# A minibinder for a Neobatrachia protein kinase domain-containing protein

Target sequence: MATNMEVKKNLAKNLLHLISETSENLRMMEVTDHFELLEELGKGSYGKVFMGKHKHSDEMVAVKMLAKDKTPLDNFLLEYGISLTLSCHPHIIRTHEIVFHTSKDFIFVQEVAPAGNLLSIVKAKVGMQEDMLKRCVPQIASALGFMHSKGLVHRDIKLDNILLMDAECHSVKLADFGLTRLQGTSVPSMSWYIPYMAPELCALKKEEHLLLHPSLDIWAFGVLVYIALTGVFPWNGALRRDERYKEFAWWQLRKDLSNAPEMWKKISAGAREMFWELLALSPSDRCSAMDVLKYICLPWKLEVHSEYTRNSSLLPLTSTLYEVNTGDTSSSTFCIPPDLEMACHTIGAEVEIL

Starting binder: MKVKDMSKEEQEKFFQRVFLRLYLMVLFANYANADSDDPELFDAFMVELYESLSDSQKENVRIFKEYWLENHPPDDPVSKILSKL

This is the structural model for those sequences.
Amino acid sequence: MATNMEVKKNLAKNLLHLISETSENLRMMEVTDHFELLEELGKGSYGKVFMGKHKHSDEMVAVKMLAKDKTPLDNFLLEYGISLTLSCHPHIIRTHEIVFHTSKDFIFVQEVAPAGNLLSIVKAKVGMQEDMLKRCVPQIASALGFMHSKGLVHRDIKLDNILLMDAECHSVKLADFGLTRLQGTSVPSMSWYIPYMAPELCALKKEEHLLLHPSLDIWAFGVLVYIALTGVFPWNGALRRDERYKEFAWWQLRKDLSNAPEMWKKISAGAREMFWELLALSPSDRCSAMDVLKYICLPWKLEVHSEYTRNSSLLPLTSTLYEVNTGDTSSSTFCIPPDLEMACHTIGAEVEIL
Amino acid sequence: MKVKDMSKEEQEKFFQRVFLRLYLMVLFANYANADSDDPELFDAFMVELYESLSDSQKENVRIFKEYWLENHPPDDPVSKILSKL
Repeated sequence: MATNMEVKKNLAKNLLHLISETSENLRMMEVTDHFELLEELGKGSYGKVFMGKHKHSDEMVAVKMLAKDKTPLDNFLLEYGISLTLSCHPHIIRTHEIVFHTSKDFIFVQEVAPAGNLLSIVKAKVGMQEDMLKRCVPQIASALGFMHSKGLVHRDIKLDNILLMDAECHSVKLADFGLTRLQGTSVPSMSWYIPYMAPELCALKKEEHLLLHPSLDIWAFGVLVYIALTGVFPWNGALRRDERYKEFAWWQLRKDLSNAPEMWKKISAGAREMFWELLALSPSDRCSAMDVLKYICLPWKLEVHSEYTRNSSLLPLTSTLYEVNTGDTSSSTFCIPPDLEMACHTIGAEVEIL
Repeated sequence: MKVKDMSKEEQEKFFQRVFLRLYLMVLFANYANADSDDPELFDAFMVELYESLSDSQKENVRIFKEYWLENHPPDDPVSKILSKL
């Protein structure tokens, strides 16, 4: 078995080589030279994803277009390189070796997920069918375990980024590595919050930084499973001022599984243990992604009153949730020092950060 | 070839590529040695990453190193990194 240091060194060398070769061989082309663009599959602050048809093979692909004025070259190259490196895993979206740029965009190409994403099948205030969710969870856990074994932190685990290869969830795949970074990368505090965000990240003060750790993804995975199971967010943010989060935090600190807050009463005793392991308040107490598999054979949702006593209707499940305070929640340029506009005279600032 | 022999546009592209490469090398060396505070291990891996580059990539780093060290003090953070390569 390779040592942990040897695994990290091999990943580092492979990414350095892949990114360097990509950067040096990045050709300017027009998308329409090789692809007929069809409907838009998704949009974010960085750019858009379109369904495309390869003109010669008729193969359907997802064409990811990242606006150059919002995407530093290093962010693009890291996303592409990480995406391609992870493609060998059966539950991570496959990335083709097709990468280029236009006057306005950086472009790379991935497989199409024909059945959309997990958010699209979670019904507000109901969730999704428990047996379907139990098919998804092992696949997502396997993808996360694979990433985390390489020291990669996804940083954007949410329902939107679990793509469906079929309507019955027999095959699902993790996608969107635009925020994915190496464990130990320093990130600043955020001025905005989403329900998936771990409490240690939410608690950062203005001048504070956090070193990235896979446990951030484990928290987000726990929130993902809760939303998928129930159709509601457990809180607006993991913040001391959030009443639902406060009730959860106090419940966990009391270590009394049976006296659950209202939002958790419909969750079975076995599943409450699963959620306590995923959503442990201390990052070091959180389980691994694969540890959830021990809970698959237990019922997760109890027969409880369908009426709830909390304002879960205040937590919409649409993509608009990601714009709670600042509007644009996907900007990663604040987490990575260098960008395309760097000239040689600014490299000293980068070295000081590192 | 020397940096002074390049056009302004060639210099900008050259610097962009070399800065990205050096930044990634430092980033990955820090990542690989996160469990150690030994600066000799960091330096050794920086050299290992450099030696893993293609001949043309190594040549570009060498051209940049010569230019940078002639125009910047040795206590500059970039100069310190380059001096070890």

All structures and binding effects described here were computed, and only experiments could confirm them.

## The target's Leu16 to Glu24 stretch

Introduced into the starting binder, Q57R improved the predicted affinity. Gln57, in binder helix 3, had hydrogen-bonded to target Glu21 and Glu24. Arginine lay against target Ser20 and formed a salt bridge with Glu24, which binder Arg17 also reached as the pose shifted. A positive charge plausibly suited this acidic patch, though the repositioning may also have mattered. This variant became the working design.

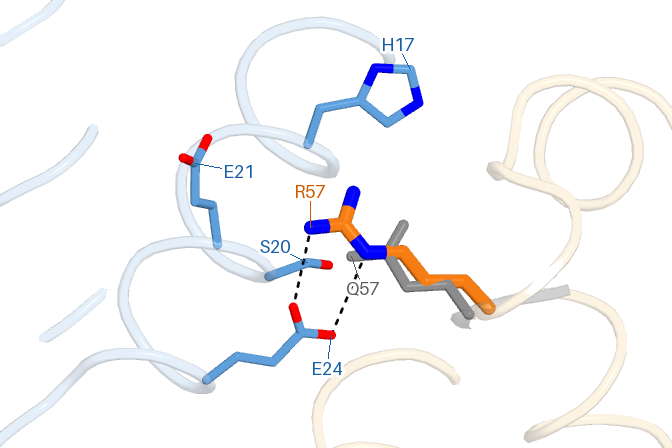
Q57R with target His17, Ser20, Glu21 and Glu24, showing the old side chain in gray, the new one in orange and target residues in blue. These views use one predicted model apiece and draw its polar contacts as dashes; the text goes by what most predictions agree on, which may be fewer bonds.

Under M25V, the modelled interface became far weaker. Met25, in binder helix 1, had rested on target Leu16, and the variant could not be placed reliably. Short, branched valine probably lacked the reach of methionine, which was retained.

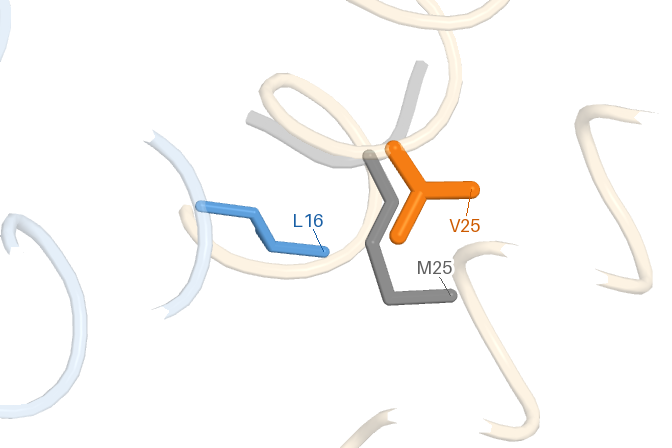
M25V beside target Leu16.

The next trial, L53P, badly hurt predicted binding. Leu53 had also touched target Leu16, from a binder loop, and proline left the pose uncertain. Its ring may have distorted the loop as well as removing a hydrophobic contact. Leucine stayed.

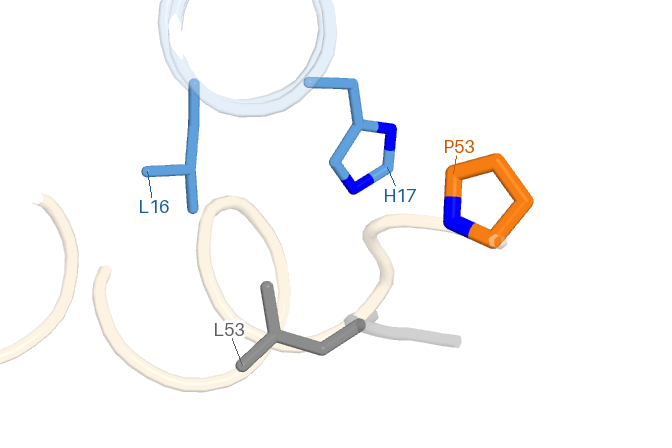
L53P laid onto the earlier pose, with target Leu16 and His17.

## Binder helix 1 near target Asp74 and Leu182

With Y23H+V26M, predicted affinity was roughly conserved. Binder His23 kept tyrosine's hydrogen bond to target Asp74 but lost the contact with Ile336. In a shifted pose, binder residue 26 exchanged target Ile336, Pro337 and Leu340 for Cys344 and Ile347. Gains and losses may have cancelled, and neither mutation was kept.

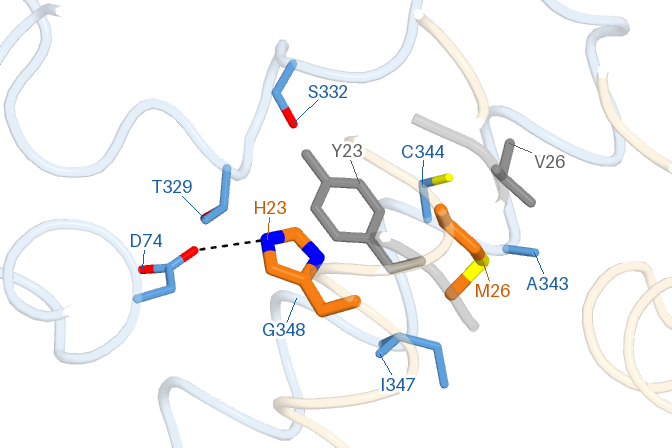
Y23H+V26M with target residues including Asp74, Cys344 and Ile347.

Under L27F, the computed interface weakened. Binder residue 27 moved from target Leu78 to Leu182, while other contacts disappeared, including that of binder Leu24 with target Leu16. The larger ring may have disturbed the surrounding fit, and the working design kept leucine.

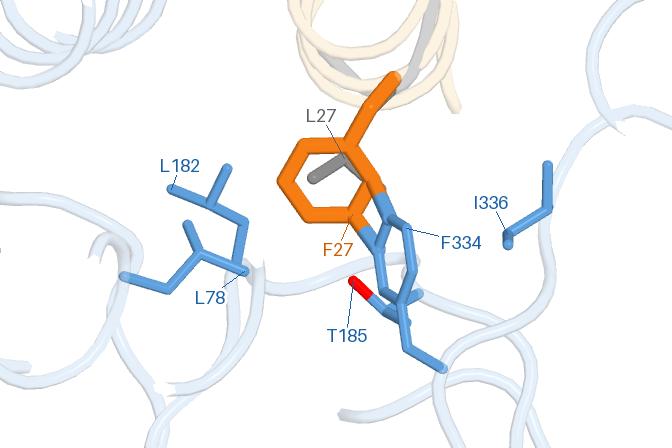
L27F with target residues including Leu78, Leu182 and Ile336.

## The target helix around Lys9, Ala12 and Lys13

F45Q sharply reduced predicted binding and was discarded. Phe45, in binder helix 2, had covered target Lys9 and Ala12, whereas glutamine yielded no dependable pose. Alanine and the hydrocarbon stem of lysine offer a greasy surface, which probably suited a ring better than a polar amide.

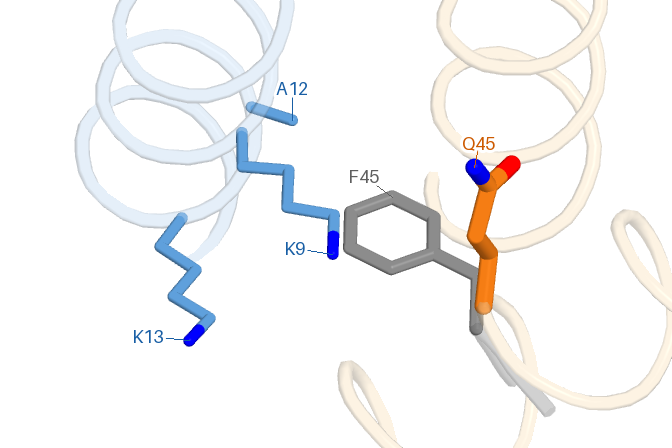
F45Q with target Lys9, Ala12 and Lys13.

Introduced together, E12W+F28D severely compromised modelled affinity, and both were dropped. Binder Glu12 had only grazed target Val351, but Phe28 had nestled among target Ala12, Leu15, Leu16 and Leu182. The variant had no trustworthy pose. Burying a charge in that hydrophobic patch seemed the likelier problem, although the trial did not separate the mutations.

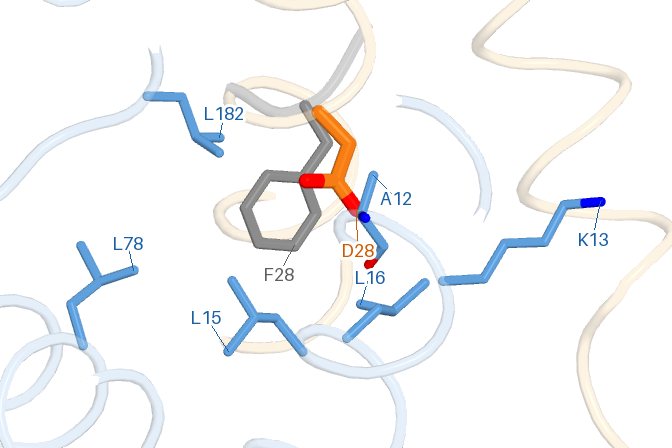
F28D laid onto the earlier pose, with target residues including Ala12, Leu15, Leu16 and Leu182.

Under E48A+R57K, the predicted interface became weaker. Binder Glu48 had formed salt bridges with target Lys9 and Lys13, and binder Arg57 with target Glu24. Alanine removed a charge, while lysine kept one on a shorter side chain. With the pose unresolved, the loss could not be assigned to either, and neither was kept.

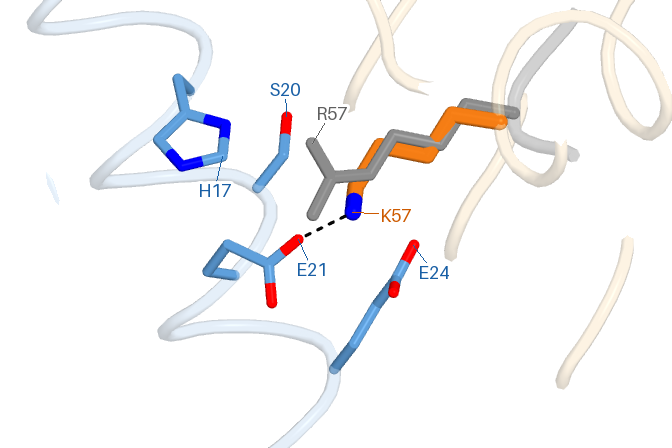
R57K with target His17, Ser20, Glu21 and Glu24.

E48Q, tried alone, hurt predicted binding. Glutamine is close to glutamate in size but neutral, and it only brushed target Lys9 and Lys13, with both salt bridges gone. This suggested that the charge mattered, and the binder retained Glu48.

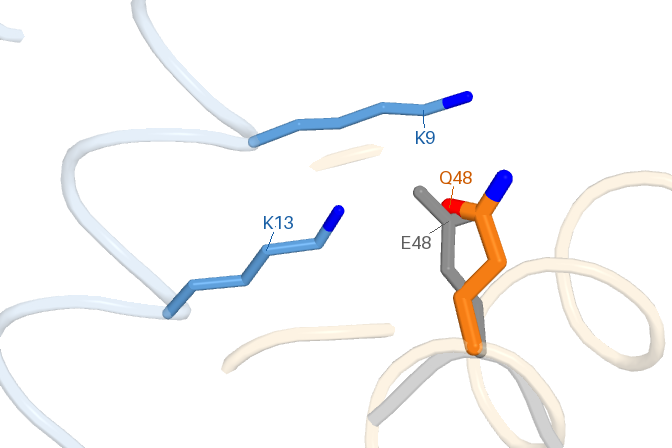
E48Q with target Lys9 and Lys13.

## Along the length of binder helix 1

With L24V+Y31R, computed affinity fell steeply. Binder Leu24 had contacted target Leu16, Ile19 and Leu78. Binder Tyr31 had lain against target Lys8, Leu182 and Gln183 and hydrogen-bonded to the Lys150 backbone. No reliable pose emerged, perhaps because valine fell short, arginine was repelled by the lysines, or both. The pair was set aside.

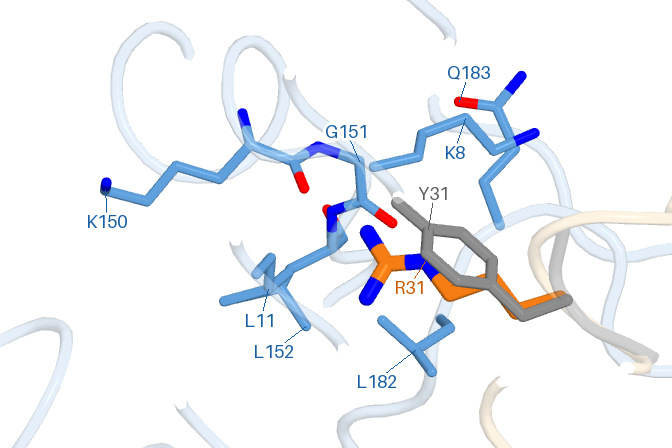
Y31R laid onto the earlier pose, with target residues including Lys8, Lys150 and Leu182.

Under R21Y, the modelled interface became far stronger. Binder Arg21 had made a hydrogen bond to target Ser20 and a salt bridge with Glu24. In the shifted pose, tyrosine pressed against Ser20 and hydrogen-bonded to Glu24. Exposed salt bridges compete with water, so a rigid ring that covered the surface and kept a polar bond may have offered more. Tyr21 entered the working design.

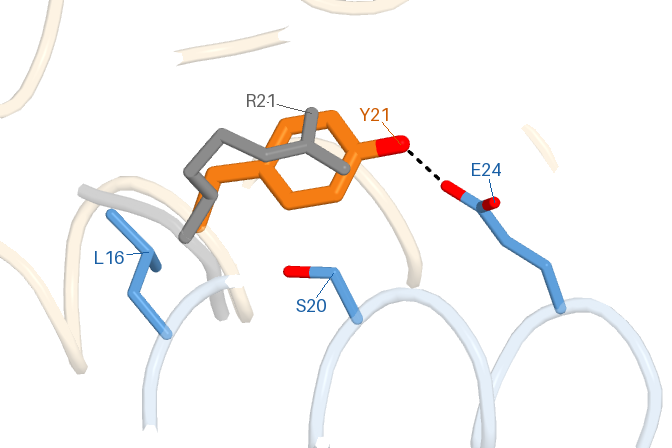
R21Y with target Leu16, Ser20 and Glu24.

Next came F19V+Y67V, which lowered predicted binding. Binder residue 19 kept its contact with target Ile347 but traded Gly348 for Cys344, and binder Val67 reached target Leu354 where tyrosine had had no stable partner. The pose moved, and binder Arg57 lost a salt bridge with target Glu21. The new contacts may not have offset this loss and the smaller side chains. Both aromatic residues stayed.

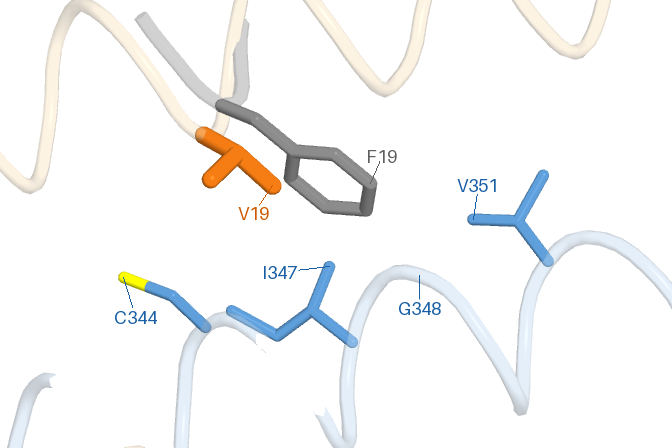
F19V with target Cys344, Ile347, Gly348 and Val351.

Introduced into the binder, Y31F+D37G improved the expected affinity. Phe31 gave up the hydrogen bond to target Lys150 and the contact with Gln183, but added Leu11 and Gly151 while holding Lys8 and Leu182. Without its hydroxyl, the ring may have seated more snugly. Binder loop residue 37 had no persistent contact in either form, though an indirect contribution remained possible. Both mutations were carried forward.

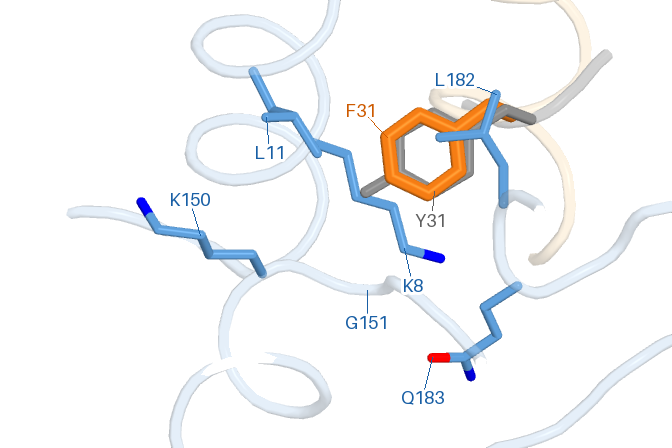
Y31F with target residues including Lys8, Leu11, Lys150, Gly151 and Leu182.

Under R17K+F28P, the predicted interface became much weaker. Binder Lys17 lost arginine's contact with target Glu24, and binder Pro28 touched only target Ala12, giving up Leu15, Leu16 and Leu182. Proline lacks the backbone NH that helices use for hydrogen bonding, so it may have strained helix 1 too. The two effects were not separated, and the pair was rejected.

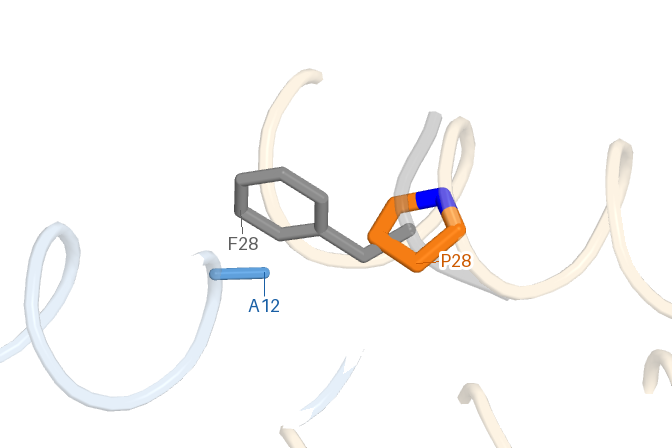
F28P with target Ala12, the old binder laid onto the new pose.

## The acidic patches, binder helix 2 and the Leu182 site

Y23F+R57V helped predicted binding. Binder Phe23 only skimmed target Asp74, which tyrosine had leaned on, and binder Val57 touched target Glu24 without a salt bridge. These local changes did not explain the gain. It may have come from the shifted pose, in which binder Arg17 formed a salt bridge with target Glu24 and binder Tyr21 hydrogen-bonded to the backbone of target Ser20. Both mutations joined the working design.

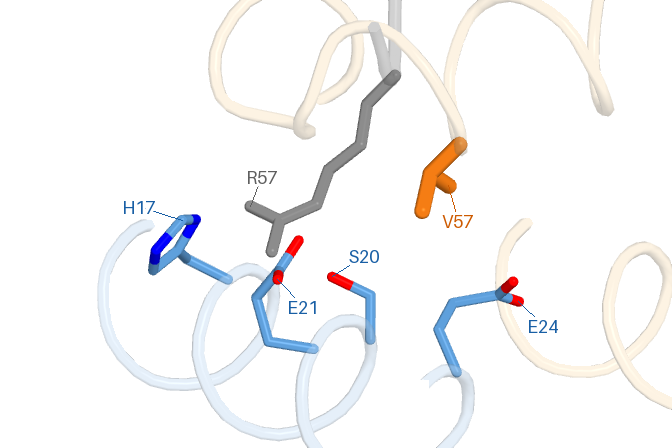
R57V with target His17, Ser20, Glu21 and Glu24.

With F42E, modelled affinity was about the same. Neither side chain at this binder helix 2 position engaged the target consistently, which probably explained the tolerance, although the pose shifted and binder Glu48 lost its salt bridge with target Lys9. The mutation was not adopted.

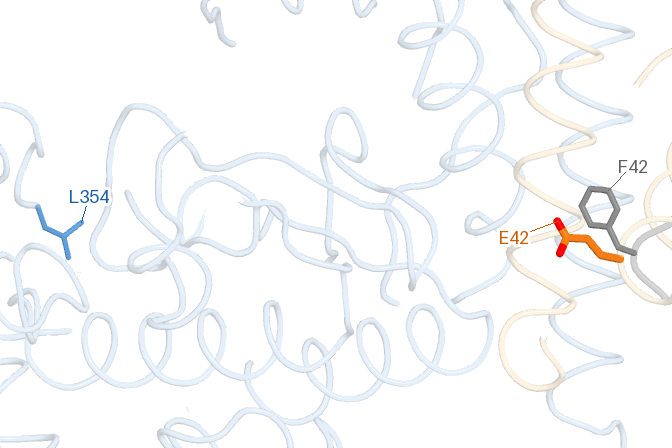
F42E with target Leu354.

Under F31Y, the computed interface weakened. Binder Tyr31 regained the hydrogen bond to the backbone of target Lys150 but lost Gly151, and binder Ala32 parted from target Lys9. This single reversal supported a preference for phenylalanine, which was retained. A hydroxyl must shed water to bond at an interface, and here the bond may not have repaid that cost.

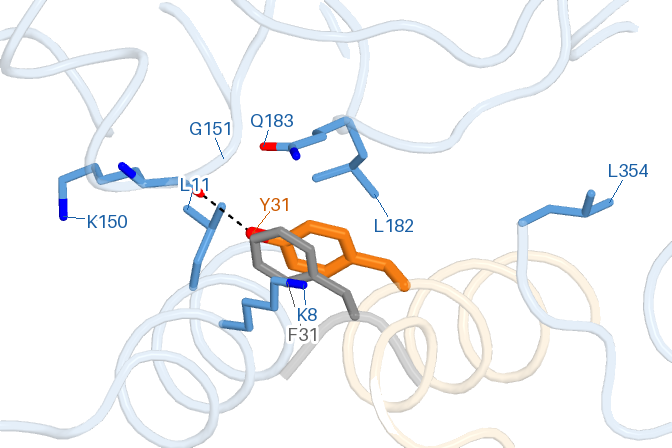
F31Y with target residues including Lys8, Leu11, Lys150, Gly151 and Leu182.

## The whole interface

The best design overall differed from the start by R21Y+Y23F+Y31F+D37G+Q57V. It had a confidently modelled interface and was predicted to bind far better.

Final binder: MKVKDMSKEEQEKFFQRVFLYLFLMVLFANFANADSGDPELFDAFMVELYESLSDSVKENVRIFKEYWLENHPPDDPVSKILSKL

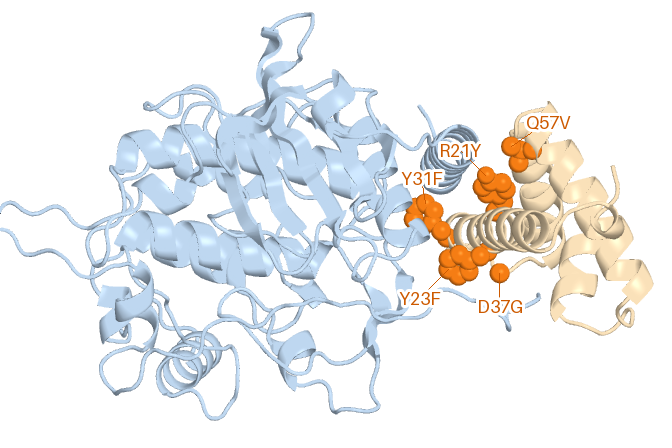
The final complex, with the target in pale blue, the binder in pale orange and side chains that differ from the start as orange spheres.

The predictions favored a hydrophobic binder face against the target's N-terminal helix and Leu182. Binder Leu24, Met25, Leu49 and Leu53 gathered around target Leu16, and binder Phe28 and Phe45 covered target Ala12. Near target Leu182, binder position 27 did better with leucine than phenylalanine, and position 31 with phenylalanine than tyrosine.

Around that core, they favored tyrosine at binder position 21, against target Ser20 and Glu24, and a negative charge at position 48, facing target Lys9 and Lys13. Binder position 57 did not need a charge once valine was paired with Phe23, and position 42 tolerated one. The changes to avoid, by these predictions, were shortening the core side chains, making them polar or charged, and placing proline in the contact helix or at loop position 53.